# Designing a nanobody against a Parasutterella single-stranded DNA-binding protein

The target was a single-stranded DNA-binding protein from Parasutterella, possibly just one domain of it.

Target sequence: MPSVNKVFILGALGRDPETRFTNTNLQITSFSVATSTFRKGEDGERKEETEWHRITCIGRTAEVAQTYLSKGSKVFIEGHLRTRKWENKEGKTQYSTEIVADNLQLLDKKSDRPAQAKQAAPAEEPYEGNPEDIPF

Starting nanobody (VHH): EVQLVESGGGLVQPGGSLRLSCTTSTSISSIHLLGWYRQAPGKQRELVASILRNGLTNYADSMKGRFTISRDNARNTVFLEMNNLTTEDTAVYYCNARLVSPRRSSEDYWGQGTQVTVSS

Co-folded model of the target and the binder:
């Protein structure tokens, strides 16, 4: 069966990336990226609509993300969607969908410096569940 | 090229402690991931502990609570404190430095290793 599962995201980070390691010492770095579109609101005024995308980087892309990205960094991501099934503390089945980065391109000219939280951050991101409760 | 020199290995009784040191030729504040690995005879090299530039640590499950990795940027040194040693901890311990690049493959540099022997 032919299929395609591809996502492209260009945007800015809302917070510094978070990093963890699996039992096999595989690095995982996660962050959220904002994208914005503009449309006409009900009052005829231009409205900015922001969508937050949860990005998961694994292995080499995780190392690059942890090293070079921070709040406000601009990034281009080629990836794919992945939905994971897990059980919360109450035994209830939960599902989480994220974008797994296949390729990560740094768009800031300061990318060869260590990560710094100096860039303007996007608007406030919505609350997310604790990603560390999701098995990986 | 990063050169790494380990020290602090030796013979110790079960239940004892050792502190390993690894001195680098390059400022460790510019090294993205530093780590300790070990290899027992007939076994594959395995992670013991690692520490990121920002201070985040990672430990293999069997070392948690017994081993502590730390770094001293001023002395270009990474340490491994090993406590409650058992004969299963007997191995050659290697220091590792990983340099991360957005445009090239990451590079791993290794020391020559230091022997740790735990026996009665």
């Amino acid at each position: 069966m032919p299929s395609v599962n591809k996502v492209f995201i260009l945007g800015a980070l809302g917070r510094d990336p978070e990093t963890r390691f699996t039992n096999t010492n595989l690095q995982i770095t996660s962050f959220s990226v904002a994208t914005s579109t503009f449309r006409k609101g009900e009052d005829g005024e231009r409205k900015e609509e922001t969508e937050w995308h949860r990005i998961t980087c694994i292995g080499r892309t995780a190392e690059v993300a942890q090293t070079y990205l921070s709040k406000g960094s601009k990034v281009f991501i080629e990836g794919h969607l992945r939905t994971r099934k897990w059980e919360n503390k109450e035994g209830k089945t939960q599902y989480s969908t994220e974008i797994v980065a296949d390729n990560l391109q740094l768009l800031d000219k300061k990318s060869d410096r260590p990560a710094q939280a100096k860039q303007a951050a996007p608007a406030e991101e919505p609350y997310e569940g604790n990603p560390e409760d999701i098995p990986f | 090229e990063v050169q790494l020199v380990e020290s602090g290995g030796g013979l110790v009784q079960p239940g004892g402690s050792l502190r390993l040191s690894c001195t680098t030729s390059t400022s460790i504040s510019s090294i993205h991931l530093l780590g300790w690995y070990r290899q027992a005879p007939g076994k594959q090299r395995e992670l013991v502990a690692s520490i990121l530039r920002n201070g985040l640590t990672n430990y293999a499950d069997s070392m948690k609570g017994r081993f502590t990795i730390s770094r001293d940027n001023a002395r270009n040194t990474v340490f491994l404190e090993m406590n409650n040693l058992t004969t299963e901890d007997t191995a050659v311990y290697y220091c590792n430095a990983r340099l991360v690049s957005p445009r090239r493959s990451s590079e791993d540099y290794w020391g020559q290793g230091t022997q740790v022997t735990v026996s009665s």

The target site combined a helical stretch (R60, E63, V64, Q66, T67, Y68), strand residues (T19, F21, N25, Q27, L106) and the loop residue N23. Numbering runs sequentially along each chain, not by an antibody scheme. All structures and binding effects here were computed, and only experiments could confirm them.

At the start, the binder's CDR2 residues L52, L56 and N58 gathered around target F21, while CDR3 lay along the helical stretch. Each mutant was built from, and compared with, the best design so far.

## Mutant 1: CDR2 and CDR3

L52->F + R98->Y was expected to reduce affinity sharply. Binder L52 had rested against target F21, and binder R98 had formed a salt bridge with target E63. Tyrosine cannot supply that charge, but the mutant could not be placed reliably, leaving the cause uncertain.

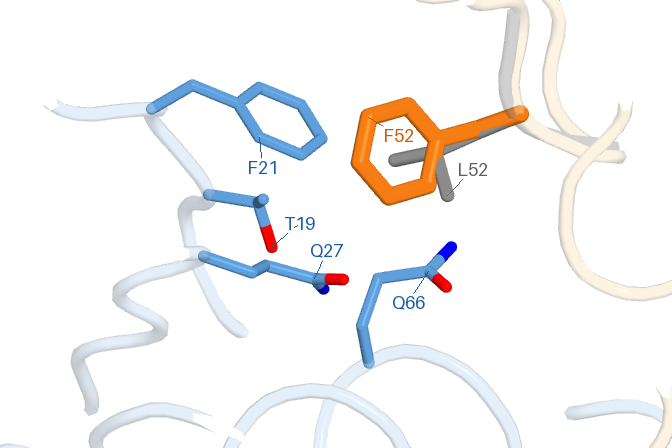
L52->F, overlaid on the earlier pose, near target F21 and Q66, with the old side chain gray, the new orange and target residues blue. The close-ups each come from a single predicted structure, whose polar contacts are dashed; the text goes by what most predictions agree on, which may be fewer bonds.

## Mutant 2: CDR2

L52->F + N58->F was also expected to reduce affinity greatly. Both original side chains had touched target F21, and binder N58 had hydrogen-bonded to target N25. No dependable pose emerged; the added rings may have crowded this patch.

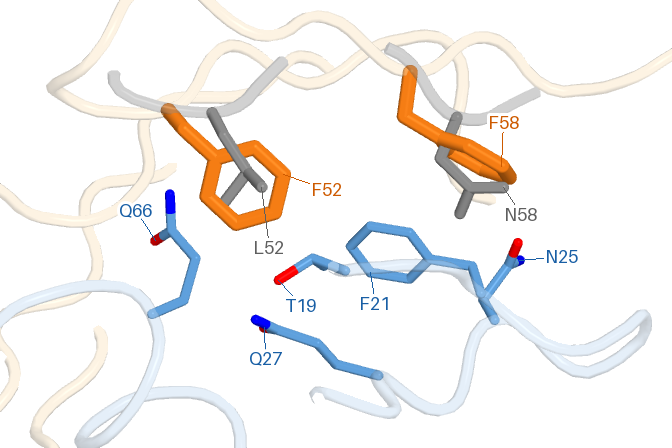
L52->F + N58->F near target T19, F21 and N25.

## Mutant 3: CDR3

With S101->T + S105->G, affinity was expected to fall. Before and after, binder position 101 only grazed target V64 and Y68, and position 105 grazed target R60. The pose shifted, but these faint contacts did not explain the loss.

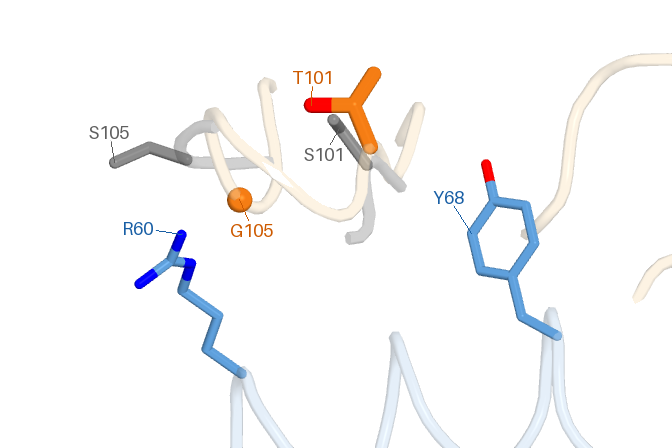
S101->T + S105->G near target R60 and Y68, with the old binder overlaid on the new pose.

## Mutant 4: CDR1 and CDR3

L33->A + L99->V was expected to reduce affinity. Neither position touched the target consistently in either form, and binder R98 actually gained packing against target E63. The smaller side chains perhaps supported the loops less well.

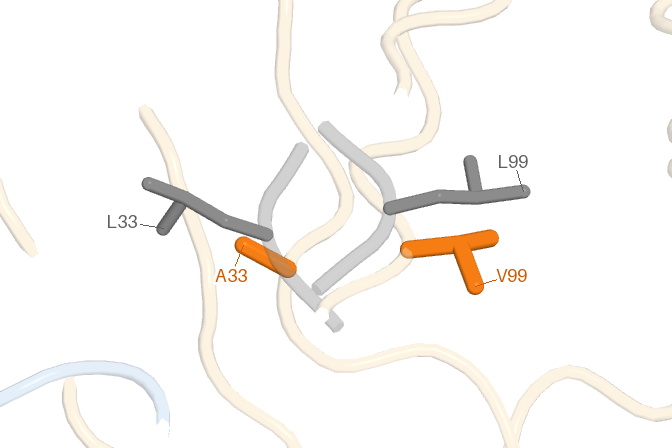
L33->A + L99->V, with no target residue close enough to draw.

## Mutant 5: CDR3

R104->W + S105->Q + S106->D lowered the expected affinity. Positions 104 and 105 stayed at the fringe of target R60. Binder S106 had hydrogen-bonded to target E63, whereas D106 formed a salt bridge with target R60 while sitting near E63's negative charge. Repulsion may have outweighed the new pairing.

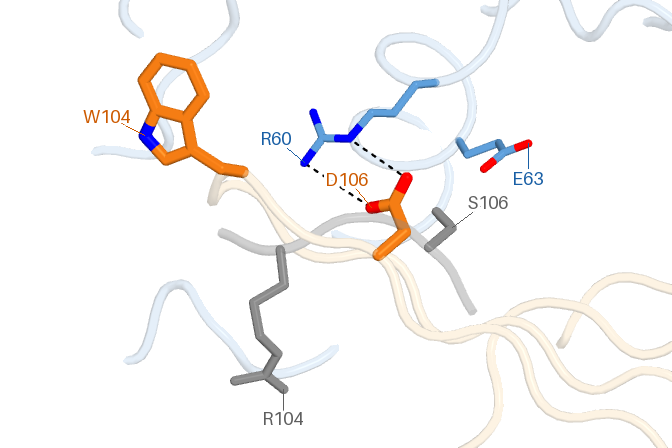
S106->D + R104->W near target R60 and E63.

## Mutant 6: CDR2 and CDR3

A large drop in affinity was expected from N58->I + S105->E, and no trustworthy pose was found. Isoleucine could not reproduce the side-chain hydrogen bonding available to binder N58 beside target N25. The glutamate, replacing a serine that merely brushed target R60, may also have contributed.

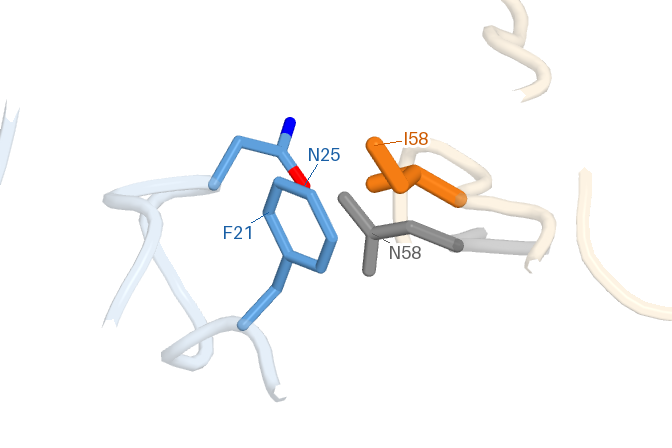
N58->I near target F21 and N25.

## Mutant 7: CDR2

L52->R + N54->M was expected to reduce affinity severely, and the binding pose became uncertain. Binder N54 had scarcely reached target Q66, so the likelier problem was a long, charged arginine replacing the leucine against target F21.

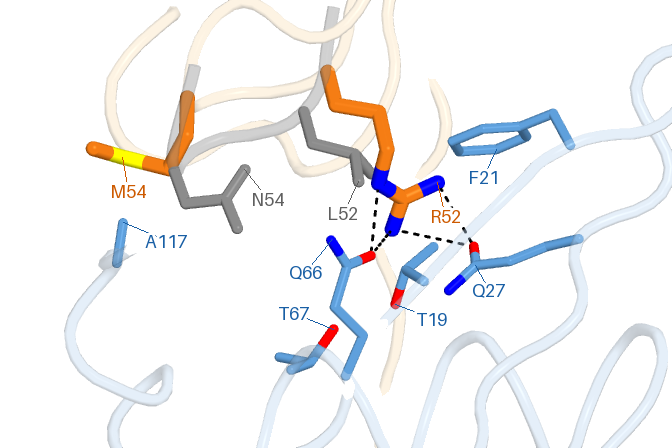
L52->R + N54->M near target F21, Q66 and T67.

## Mutant 8: CDR1 and CDR3

L33->K + V100->I + R104->G was expected to enhance affinity greatly, and became the best design so far. Unlike the leucine, binder K33 reached the target, forming a salt bridge with E63. Binder I100 kept valine's packing against target E63 and V64 and its backbone hydrogen bond to target Y68. Binder G104 turned a glancing contact with target R60 into a backbone hydrogen bond.

These gains apparently outweighed losing the contact of binder P102 with target L106 and the hydrogen bond of binder S106 to target E63. No single change could be credited.

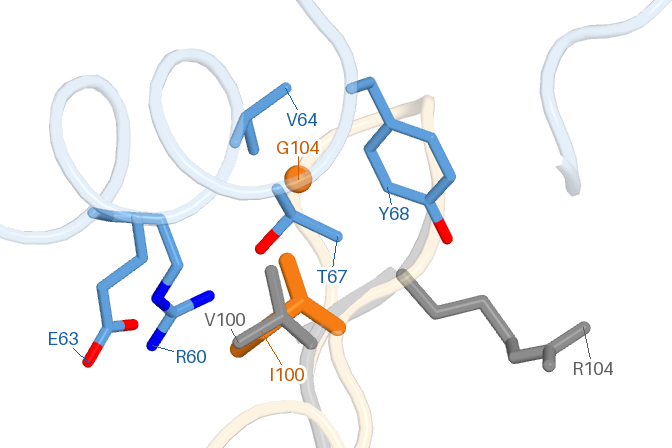
V100->I + R104->G near target R60, E63, V64 and Y68.

## Mutant 9: CDR2 and CDR3

For L52->I + P102->G + S105->N, the expected affinity fell steeply. Binder L52 now touched both F21 and Q66 on the target, but isoleucine kept only Q66. Binder G102 traded proline's packing against target Y68 for a backbone hydrogen bond, and position 105 remained peripheral. Although binder K33 gained a hydrogen bond to target Q27, losing contact with the aromatic rings probably mattered more.

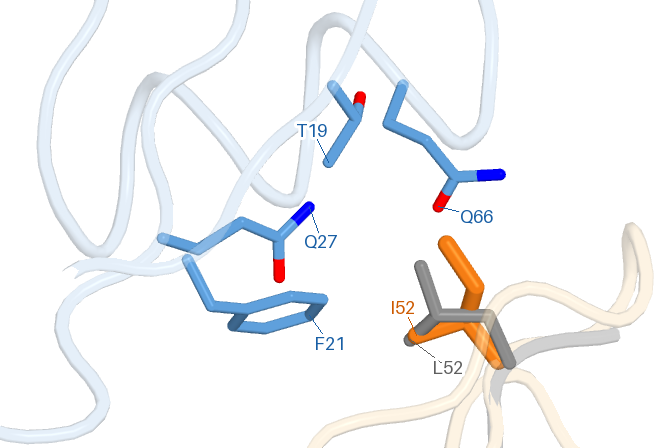
L52->I near target F21 and Q66, with the old binder overlaid on the new pose.

## Mutant 10: CDR3

I100->N + G104->A + S105->R was expected to reduce affinity. Binder N100 hydrogen-bonded to target T67 but gave up target V64, suggesting that a polar group was a poor substitute for nonpolar packing. Binder A104 lost the backbone bond to target R60, which R105 hardly reached. Elsewhere, binder Y59 gained a backbone bond to target N25, while binder R53 lost its bond to the backbone of target T67.

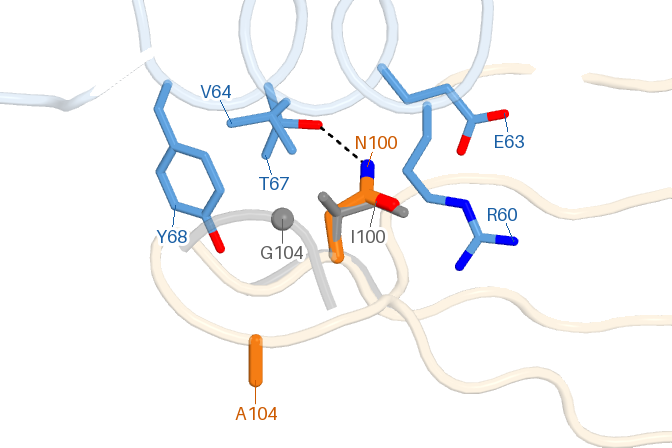
I100->N + G104->A near target R60, V64 and T67.

## Mutant 11: CDR3

R98->N + I100->F was expected to reduce affinity greatly and gave no reliable pose. Asparagine removed the charge that had paired with target E63, and phenylalanine may have been too bulky for isoleucine's place against target E63 and V64.

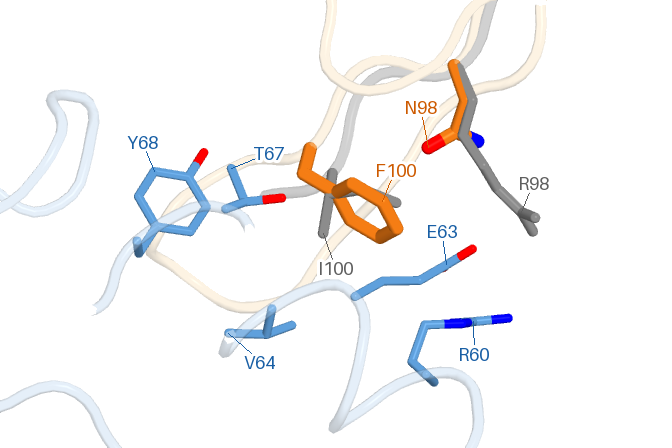
I100->F + R98->N, overlaid on the earlier pose, near target E63, V64 and Y68.

## Mutant 12: CDR1 and CDR3

Expected affinity dropped sharply with H32->K + I100->V + S105->D, and the pose was unresolved. Binder H32 had leaned on target T67, while S105 barely met the target. Valine had fitted position 100 in the starting design, so that reversal alone seemed an unlikely explanation.

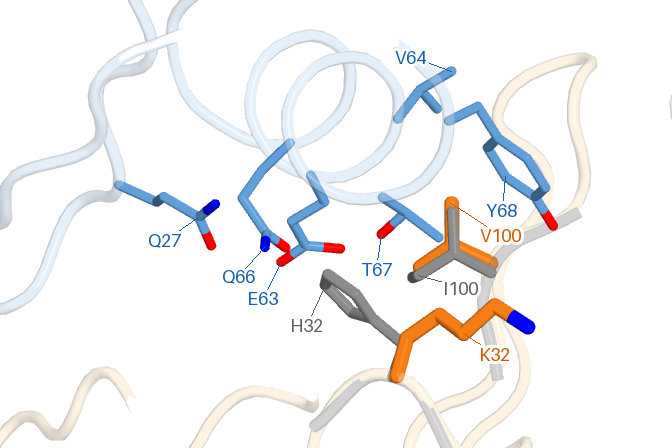
I100->V + H32->K near target E63, V64 and T67.

## Mutant 13: CDR1 and CDR3

K33->Y + S101->K + G104->T was expected to leave affinity about the same, and was not kept. Binder Y33 lost the salt bridge to target E63, and binder R53 lost its bond to target T67. However, binder K101 gained a backbone hydrogen bond to target R60, and T104 retained its own. The K33 salt bridge thus appeared dispensable in this combination.

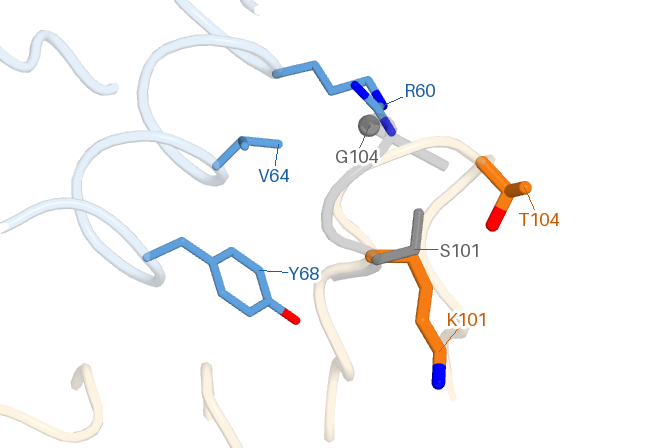
S101->K + G104->T near target R60, V64 and Y68.

## Mutant 14: CDR2

N54->D + Y59->N was expected to reduce affinity. Binder D54 turned a faint contact with target Q66 into a hydrogen bond, and position 59 still only skimmed target N25. The contacts did not account for the decline.

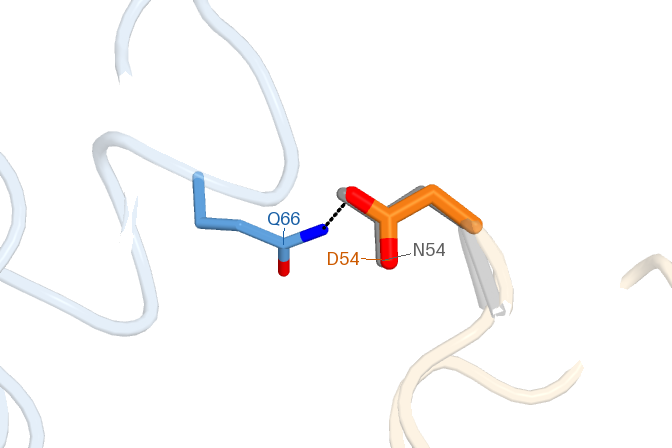
N54->D near target Q66.

## Mutant 15: CDR2 and CDR3

N58->D + G104->K was expected to enhance affinity, and became the best design so far. Binder D58 preserved the contact with target F21 and the hydrogen bond to target N25, adding packing against N25. Binder K104 kept the backbone bond to target R60.

Binder Y59 gained a backbone bond to target N25 and binder P102 regained target L106, although binder R53 released target T67. A closer fit around N25 plausibly helped, but neither change was tested alone.

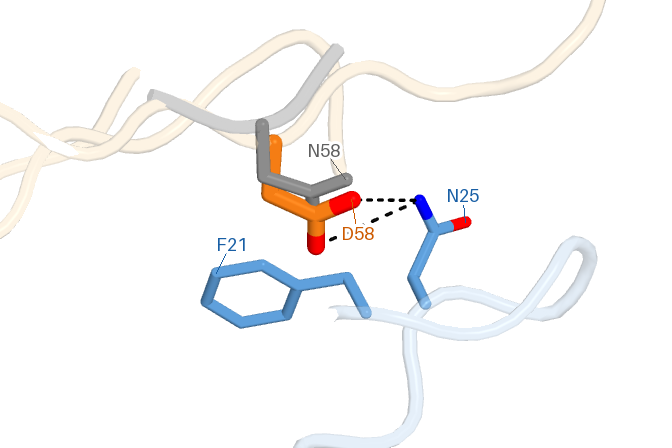
N58->D near target F21 and N25.

## Mutant 16: CDR2 and CDR3

Y59->R + P102->R + S106->D lowered the expected affinity. Binder R59 kept the backbone bond to target N25, binder R102 added target K110 to its contacts with Y68 and L106, and binder D61 reached target N23. As in mutant 5, binder D106 paired with target R60 but lay near target E63. That repulsion, or losing proline's rigidity, may have cost more than the added contacts gave.

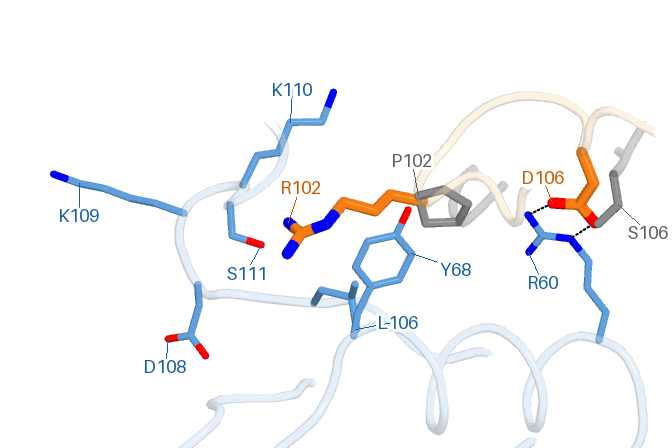
P102->R + S106->D near target R60, Y68, L106 and K110.

## Mutant 17: CDR2 and CDR3

L52->Q + I100->P + S101->G was expected to reduce affinity drastically, with no credible pose. Glutamine put a polar group where leucine had met target F21. Proline, lacking a backbone NH, may have disrupted the bond to target Y68, and glycine may have loosened the backbone that had held target R60.

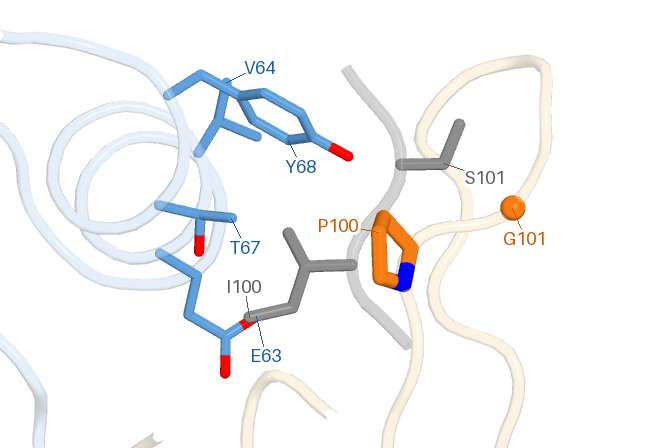
I100->P + S101->G, overlaid on the earlier pose, near target E63, V64 and Y68.

## Mutant 18: CDR2 and CDR3

L52->W + I100->V + R103->Q brought a large expected loss of affinity and could not be positioned with confidence. Binder R103 had only brushed target R60, and valine had been accommodated beside target V64 before. The main suspect was therefore tryptophan's bulk against target F21 and Q66.

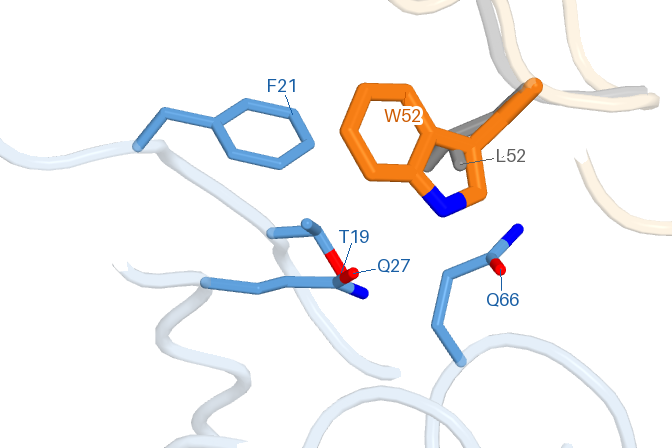
L52->W, overlaid on the earlier pose, near target F21 and Q66.

## The final design

Mutant 15 was the best overall, carrying L33->K + N58->D + V100->I + R104->K. Its interface was modelled confidently, and it was expected to enhance affinity greatly over the start.

Final sequence: EVQLVESGGGLVQPGGSLRLSCTTSTSISSIHKLGWYRQAPGKQRELVASILRNGLTDYADSMKGRFTISRDNARNTVFLEMNNLTTEDTAVYYCNARLISPRKSSEDYWGQGTQVTVSS

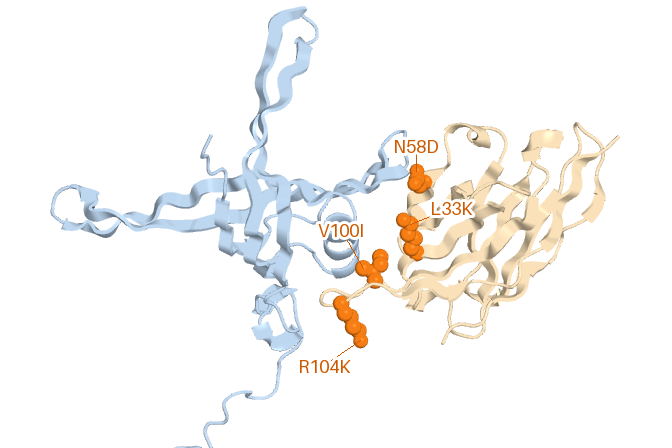
The final complex, with the target pale blue, the binder pale orange and side chains that differ from the start as orange spheres.

## What this target wants from a binder

On the strands, the predictions favored leucines at binder positions 52 and 56 against target F21, and a small hydrogen-bonding side chain at 58, aspartate in the best design, beside target N25. Every mutant replacing L52 fared far worse, though each carried other changes.

Along the helical stretch, they favored binder R98 paired with target E63, with K33 as an apparently less essential partner. Binder H32 rested on target T67, a branched aliphatic residue at 100 suited target V64, and P102 covered target Y68 and L106. Target R60 was held through the binder backbone at 101 and 104, where several side chains served.

The predictions argued against replacing L52 or R98, against aromatic, polar or proline residues at 100, against nonpolar residues at 58, and against aspartate at 106, next to target E63. New hydrogen bonds and salt bridges did not by themselves raise predicted affinity; the favored designs added them while preserving the packing against target F21, V64 and Y68.